The target is a DUF1273 family protein from Bacillota.

Target sequence: MCGTKSCAILGHNPMRFAWGFDEEAAECHDMKMELAQQIMVLRQQGVTHFSVACDYGVGLYAAELINVLRDNDPELMLFCVTPYEEQSTKWTPELRERYFDMLVKCTHMTAVYTHKQPDAQLKAYRTIIRQTDMVLAVYDPASARGDDTDKAVSYVRELHRPMLMIHPDTLKTTYSCVEV

Starting minibinder sequence: SQAQKMFYLRRAMRLLLGVGKKLFKVIRSIKRMLKTGKYTEKELKDAEEERDFLQELLAETFDYFVDLAEDAGDLAAIPEAIQELEDLAASDDD

A model of the two together, with the target as the first chain:
Amino acid sequence: MCGTKSCAILGHNPMRFAWGFDEEAAECHDMKMELAQQIMVLRQQGVTHFSVACDYGVGLYAAELINVLRDNDPELMLFCVTPYEEQSTKWTPELRERYFDMLVKCTHMTAVYTHKQPDAQLKAYRTIIRQTDMVLAVYDPASARGDDTDKAVSYVRELHRPMLMIHPDTLKTTYSCVEV
Amino acid sequence: SQAQKMFYLRRAMRLLLGVGKKLFKVIRSIKRMLKTGKYTEKELKDAEEERDFLQELLAETFDYFVDLAEDAGDLAAIPEAIQELEDLAASDDD
């Protein structure tokens, strides 16, 4: 990881997790704690640029964790690529507040589209993957079914990007790097 | 493997019923607000937005569950899930 400065963070849609959308579940707190620990390890290794695709799952969770860390670490940068500008307008009031807080605090934001499009989320994932040196994913490869996250992980492997994978059930982290 | 397919199907069923339980709790809360008149305009609007969000989430979760049931060859799980959701809709909340 020497010389690596940037990391994209992505993961499964929460409907793929044992806790689903229940963020109060102990399993969700444990996953968020492991995610935070991996972000801090990467920071200690020199990674200062983190990018998220602003999904209402791992992307939002990672952005919130990074913004907390940024309160006392001005070298940390958060880059947000939203699938479309209008995203979150039909989310709950609580989720909209969290989404806007993420975007207000981030270093820089862009949007793939103005309006919702079928490929918007996948394109946001591909964008953060293409613009970074490595990927941190909350992902179980045995559960692959060809959704946007599965396609994003395939794209990481196609580009030979180093990838750290946190298994959402075991919290074990594996590293994959295709050597030249 | 068939064991993996059944594992993910059972997890999706539990998630689906969890989303349903939350949705019906919000629906009952809105009904109580309207019946008693004890609410602010913001409280009702926020609850209605939460209901609408959970309705969409339930639909997406149901589609995912159906895909898993079809993949596992366990189509009987679908009417079973519908019956469980109907039972949750008819039950008292806690």

All the structures and binding effects described here are predicted by computation, and none has been measured in the laboratory.

The first trial changes the binder's tyrosine 8 to histidine and leucine 68 to glutamate, and the variant ranks far lower than the starting design. In the start, Tyr8 on helix 1 hydrogen bonds to the target's Asp140 and rests against its Ala142 and Ser143, while Leu68 on helix 2 lies against target Arg145. The variant cannot be placed reliably on the target. The shorter histidine may fail to reach Asp140, but either mutation could be responsible. The starting design remains the current lead.

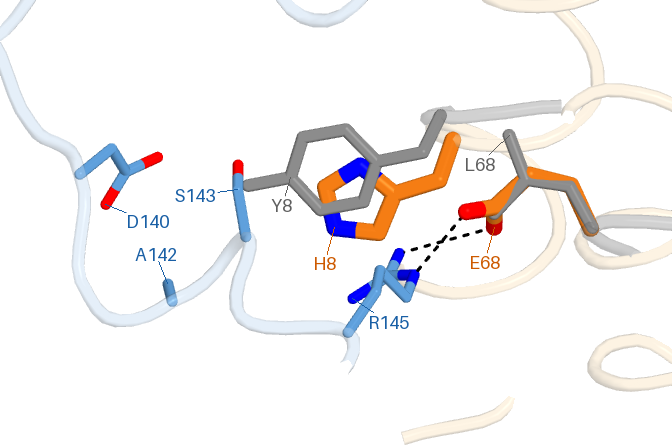
Tyrosine 8 to histidine and leucine 68 to glutamate, with old side chains gray, new ones orange, and target Asp140, Ala142, Ser143 and Arg145 blue. Dashes in these pictures mark polar contacts in a single prediction; the text goes by what most predictions agree on, which may be fewer bonds.

Arginine 11 to methionine, together with leucine 68 to serine, comes out behind in the prediction. On helix 1, the binder's Arg11 forms a salt bridge with target Asp169, hydrogen bonds to the backbone of target Arg16, and lies along the neighbouring Phe17 and Ala18. Methionine, with no charge or side-chain donor, keeps only the Ala18 contact. Ser68 does hydrogen bond to target Arg145, and binder Tyr64 now touches that arginine, but binder Asp67 and Asp71 let go of it. The lost polar interactions probably outweigh these gains.

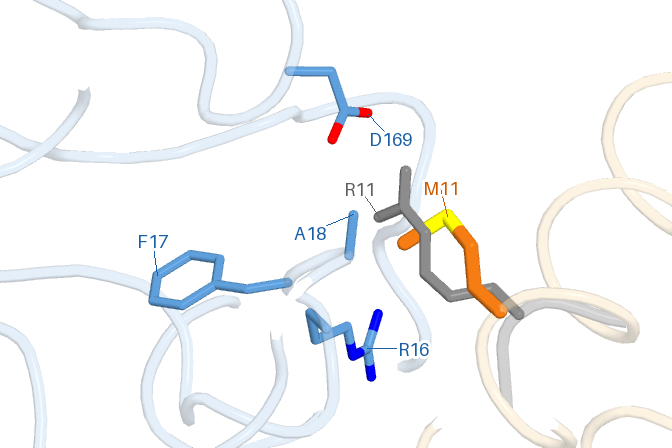
Arginine 11 to methionine, beside target Arg16, Phe17, Ala18 and Asp169.

With arginine 14 to lysine and tyrosine 64 to alanine, the design is expected to be a much weaker binder. Arg14 on helix 1 only grazes target Ala18, whereas Tyr64 on helix 2 sits against target Met15 and Arg16. The variant has no dependable docked position. Since lysine preserves the charge at a marginal contact and alanine removes a whole ring, position 64 is the likelier cause.

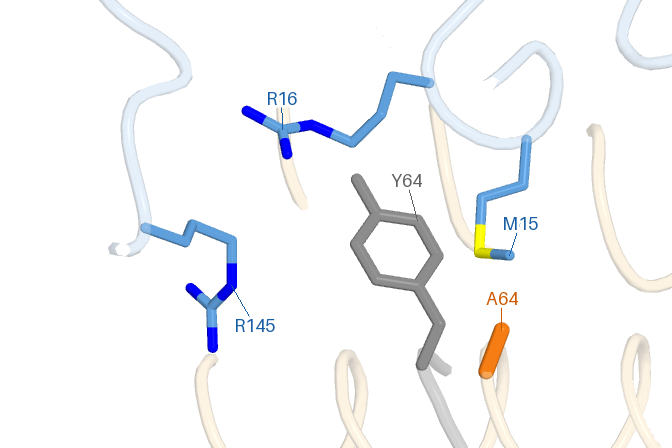
Tyrosine 64 to alanine, laid onto the earlier design's pose, with target Met15, Arg16 and Arg145.

Changing tyrosine 64 to valine, on its own, puts the design far behind in the prediction. Again no convincing complex emerges, and here the loss belongs to position 64 alone. Valine is hydrophobic, but it is short and branches close to the backbone, so it presumably cannot cover the long side chains of target Met15 and Arg16 as the tyrosine ring does.

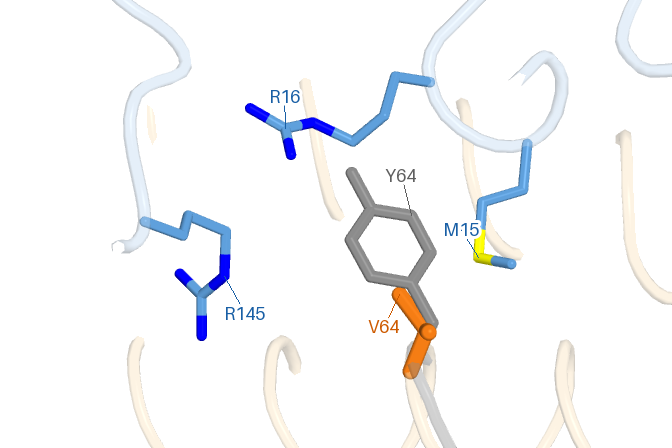
Tyrosine 64 to valine, superimposed on the earlier pose near target Met15, Arg16 and Arg145.

The next trial pairs tyrosine 8 to isoleucine with leucine 57 to phenylalanine, and it ranks far lower. In the current lead, Leu57 on helix 2 contacts target Phe21. The variant's placement is too uncertain to read contacts from, but chemistry suggests possible causes. Isoleucine lacks the hydroxyl that Tyr8 can offer target Asp140, and phenylalanine may be too bulky beside Phe21. This trial cannot separate those effects.

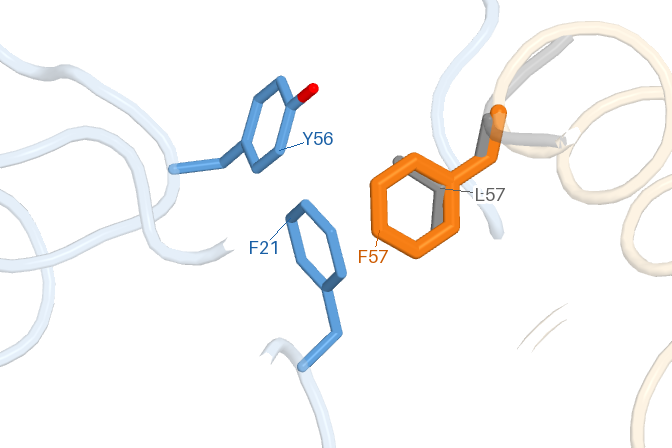
Leucine 57 to phenylalanine, laid onto the earlier pose beside target Phe21 and Tyr56.

Mutating leucine 15 to glutamate gives what is predicted to be a far weaker binder. The binder's Leu15, on helix 1, nestles among the target's Met15, Gly20 and Phe21, and with glutamate there the binder finds no well-defined position. That patch is largely nonpolar, so a carboxylate would probably have to shed water without gaining a charged partner. The starting design is still the current lead.

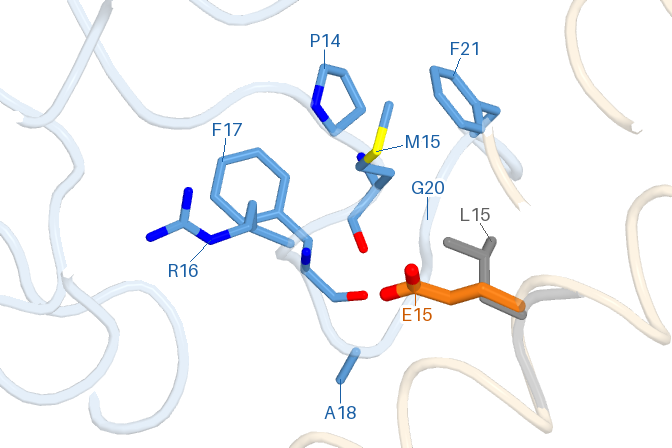
Leucine 15 to glutamate, overlaid on the earlier pose, with target residues including Met15, Gly20 and Phe21.

Leucine 57 to isoleucine comes out ahead in the prediction. Ile57 keeps the contact with target Phe21 and also reaches target Tyr56. Further along helix 2, binder Tyr64 picks up a contact with target Arg145, while binder Asp67 loses its backbone hydrogen bond to that residue. Leucine and isoleucine are the same size, so the benefit seems to come from shape, with the relocated branch fitting better against these aromatic rings. The Ile57 design becomes the current lead.

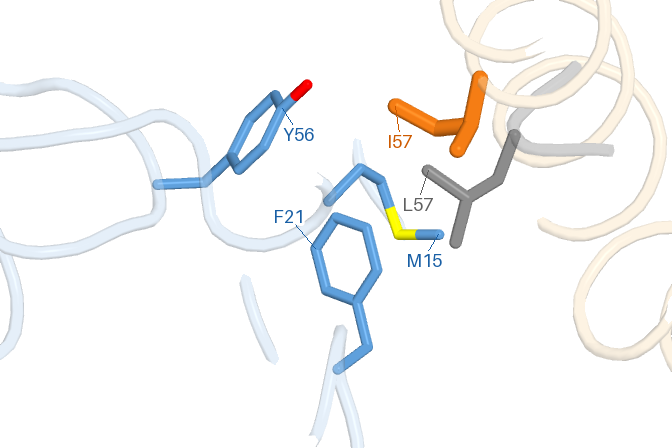
Leucine 57 to isoleucine, with target Met15, Phe21 and Tyr56.

On that background, arginine 14 to methionine with leucine 15 to tyrosine ranks much lower. In the current lead, Arg14 hydrogen bonds to the backbone of target Ala18, and Leu15 sits against target Gly20. No trustworthy arrangement is predicted for the variant. Methionine cannot supply that hydrogen bond, and a tyrosine ring may crowd the target's backbone around the glycine, so both mutations could contribute.

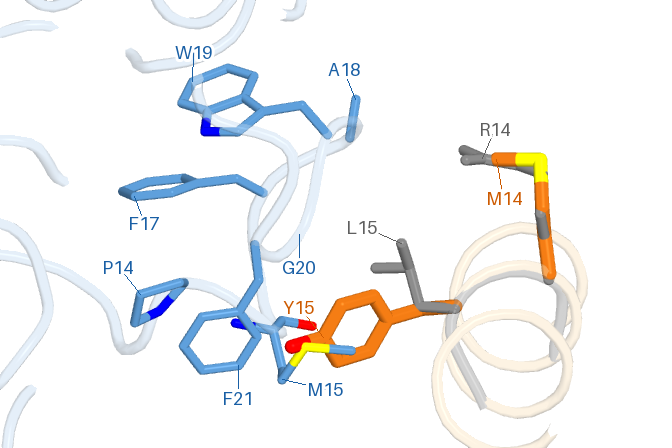
Leucine 15 to tyrosine and arginine 14 to methionine, laid onto the earlier pose near target Met15, Ala18, Gly20 and Phe21.

Combining leucine 15 to lysine with leucine 68 to tyrosine leaves the design far behind in the prediction. These leucines contact target Gly20 and Arg145 respectively, and once they are replaced the binding geometry is unresolved. Lysine brings a charge to the position where glutamate fared badly, which suggests that the site disfavours charge of either sign. The larger side chain at position 68 may add a cost of its own.

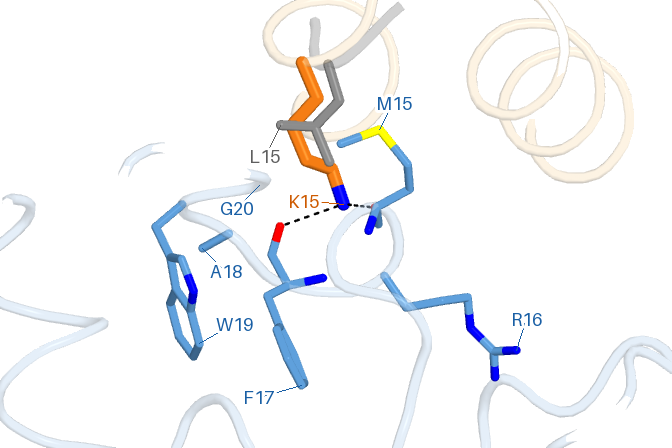
Leucine 15 to lysine, beside the target stretch from Met15 to Gly20.

Serine 29 to lysine and isoleucine 57 to valine together rank higher than the current lead. Position 29, on helix 1, makes no lasting contact with the target as either residue. Val57 stays on target Phe21 but exchanges target Tyr56 for Met15, which binder Thr61 now touches too. A compact branched side chain may let helix 2 settle closer to that methionine, although lysine could help indirectly, since it favours a helix more than serine does. Both mutations are carried forward.

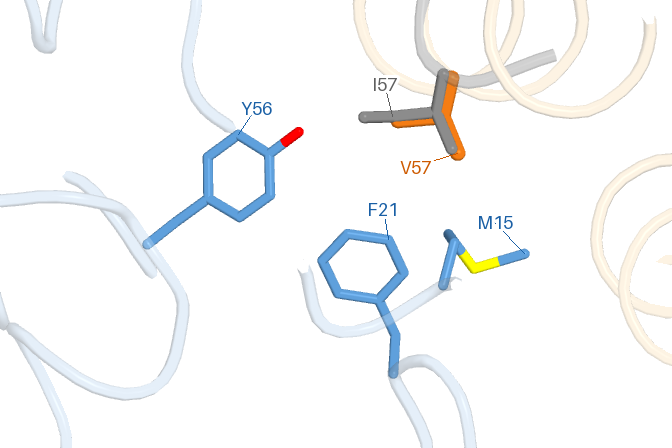
Isoleucine 57 to valine, among target Met15, Phe21 and Tyr56.

A change of aspartate 46 to leucine is expected to make a much weaker binder. Asp46, on the binder's helix 2, rests against target Pro93, and the leucine variant cannot be docked with any certainty. That contact does not explain the result, because leucine would ordinarily suit a proline ring. Aspartate's charge may matter near target Arg96, or its small size may be needed. The current lead keeps Asp46.

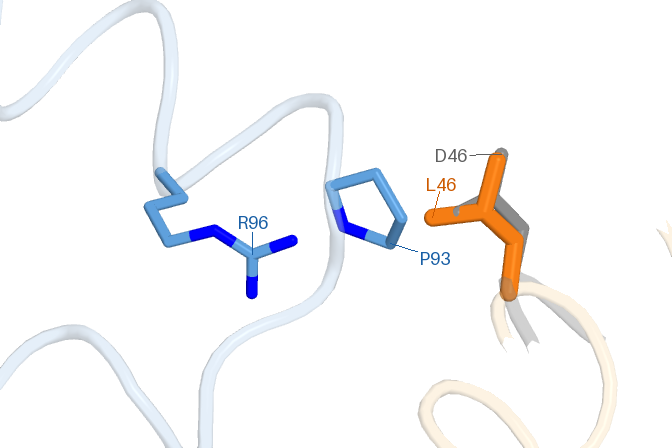
Aspartate 46 to leucine, superimposed on the earlier pose with target Pro93 and Arg96.

The trial of leucine 15 to valine with lysine 35 to arginine comes out ahead in the prediction. Leu15 in the current lead contacts target Met15, whereas Val15 contacts both Met15 and Gly20. Position 35, on helix 1, has no consistent target partner before or after.

The surrounding contacts shift as well. Binder Val19 moves from target Met15 to Phe21, binder Lys22 hydrogen bonds to the Phe21 backbone, and binder Glu50 meets target Thr92. In exchange, binder Phe53 leaves target Phe21 and binder Val57 leaves target Met15. The smaller valine plausibly lets helix 1 sit more snugly along the target's loop, though its effect is not isolated from that of Arg35. Both mutations join the current lead.

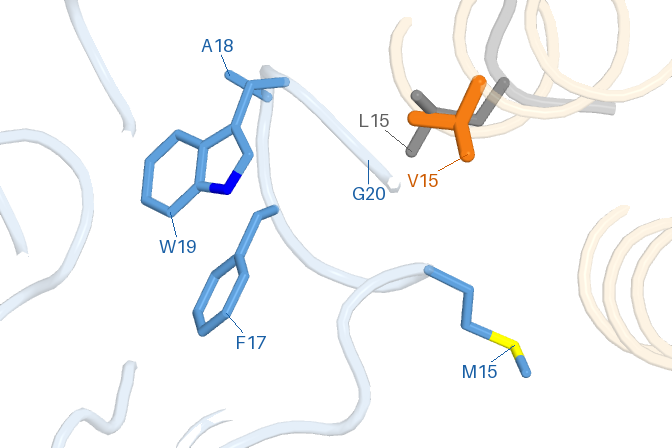
Leucine 15 to valine, with target Met15, Phe17, Ala18, Trp19 and Gly20.

Taking valine 15 to alanine and lysine 22 to arginine gives a variant that ranks far lower. Ala15 only brushes target Met15, Phe17 and Gly20, where valine made proper contact with the methionine and glycine. Arg22 preserves the hydrogen bond from helix 1 to the backbone of target Phe21, and binder Arg14 gains a contact with target Ala18. With that bond intact, the simplest reading is that alanine is too small to fill the site.

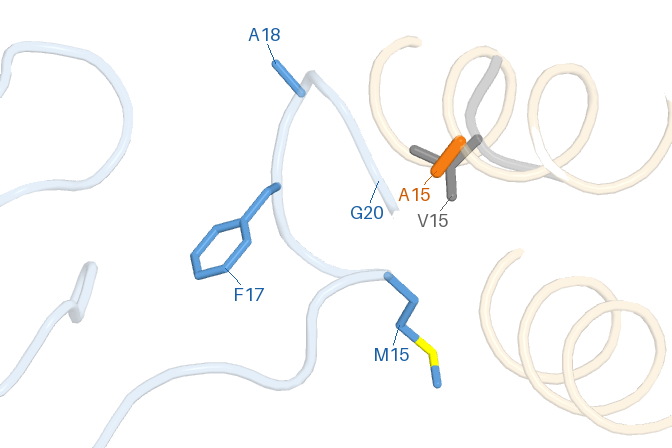
Valine 15 to alanine, near target Met15, Phe17, Ala18 and Gly20.

When lysine 22 to arginine is paired with tyrosine 64 to lysine, the design falls far behind in the prediction. The current lead has Lys22 bonded to the backbone of target Phe21 and Tyr64 against target Met15 and Arg16, but the variant has no clear binding mode. Lys64 would remove the ring and put a positive charge near target Arg16 and Arg145. That explanation fits the other losses at position 64, although Arg22 has not been tested alone and may share the blame.

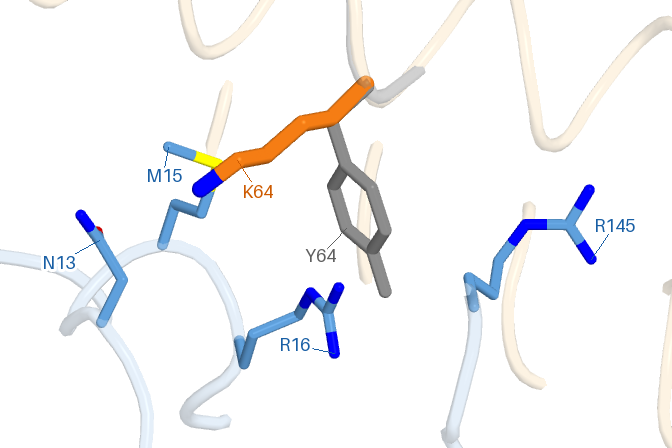
Tyrosine 64 to lysine, laid onto the earlier pose with target Asn13, Met15, Arg16 and Arg145.

Arginine 11 to alanine plus valine 15 to lysine is predicted to yield a far weaker binder. The modelled complex is too uncertain to interpret. Alanine cannot reproduce Arg11's salt bridge to target Asp169 or its hydrogen bond to the target's Arg16 backbone, and lysine puts a long, charged side chain where valine fits against target Met15 and Gly20. Either could account for the drop, and neither is kept.

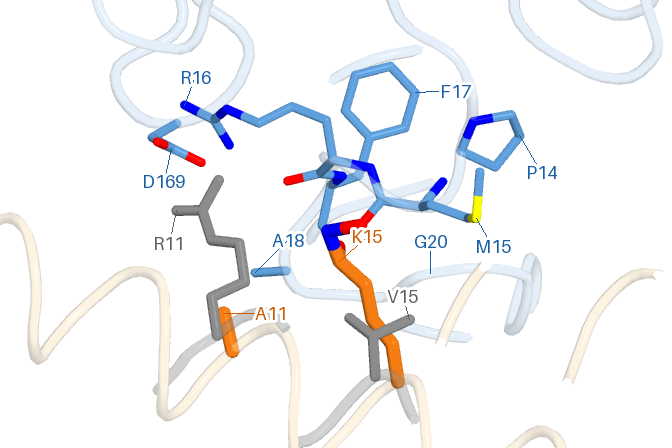
Valine 15 to lysine and arginine 11 to alanine, with target residues including Met15, Arg16, Gly20 and Asp169.

The best design overall carries leucine 15 to valine, serine 29 to lysine, lysine 35 to arginine and leucine 57 to valine. It ranks far higher than the start, and its interface is predicted with confidence.

Final sequence: SQAQKMFYLRRAMRVLLGVGKKLFKVIRKIKRMLRTGKYTEKELKDAEEERDFLQEVLAETFDYFVDLAEDAGDLAAIPEAIQELEDLAASDDD

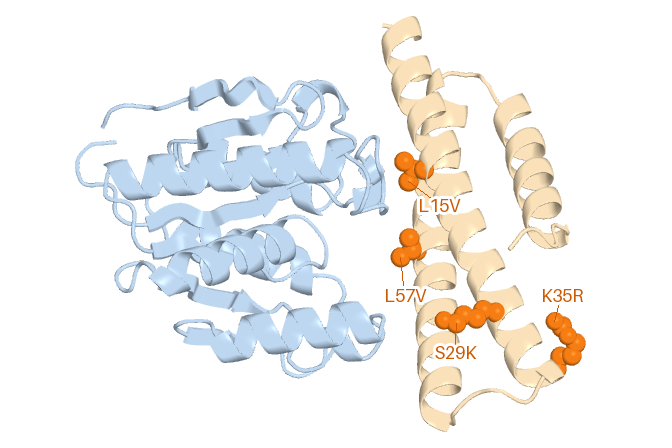
The whole final complex, with the target pale blue, the binder pale orange, and side chains that differ from the start as orange spheres.

Against this target, the predictions favour compact, branched hydrophobic side chains at binder positions 15 and 57, facing target Met15, Gly20 and Phe21. Valine ranks highest at both, though each valine arrived with a second mutation. Variants with alanine, tyrosine or a charge at 15, or phenylalanine at 57, all rank far lower, with only Glu15 tested alone. Larger rings sit on either side: Tyr64 covers target Met15 and Arg16, and every variant replacing it falls far behind, while the unvaried Phe53 meets target Tyr56, Trp91, Thr92 and Leu95.

Around this core, the favoured design matches the target's polar groups. On helix 1, Tyr8 hydrogen bonds to target Asp140, Arg11 engages target Asp169 and the Arg16 backbone, and Lys22 bonds to the backbone of target Phe21, a residue that binder Val19 also touches. On helix 2, the unvaried Glu49 pairs with target Arg96, and the likewise unvaried Asp67 and Asp71 pair with target Arg145, alongside binder Leu68. The predictions favour keeping these partners, retaining aspartate over leucine at binder position 46, and avoiding added bulk or charge in the hydrophobic centre.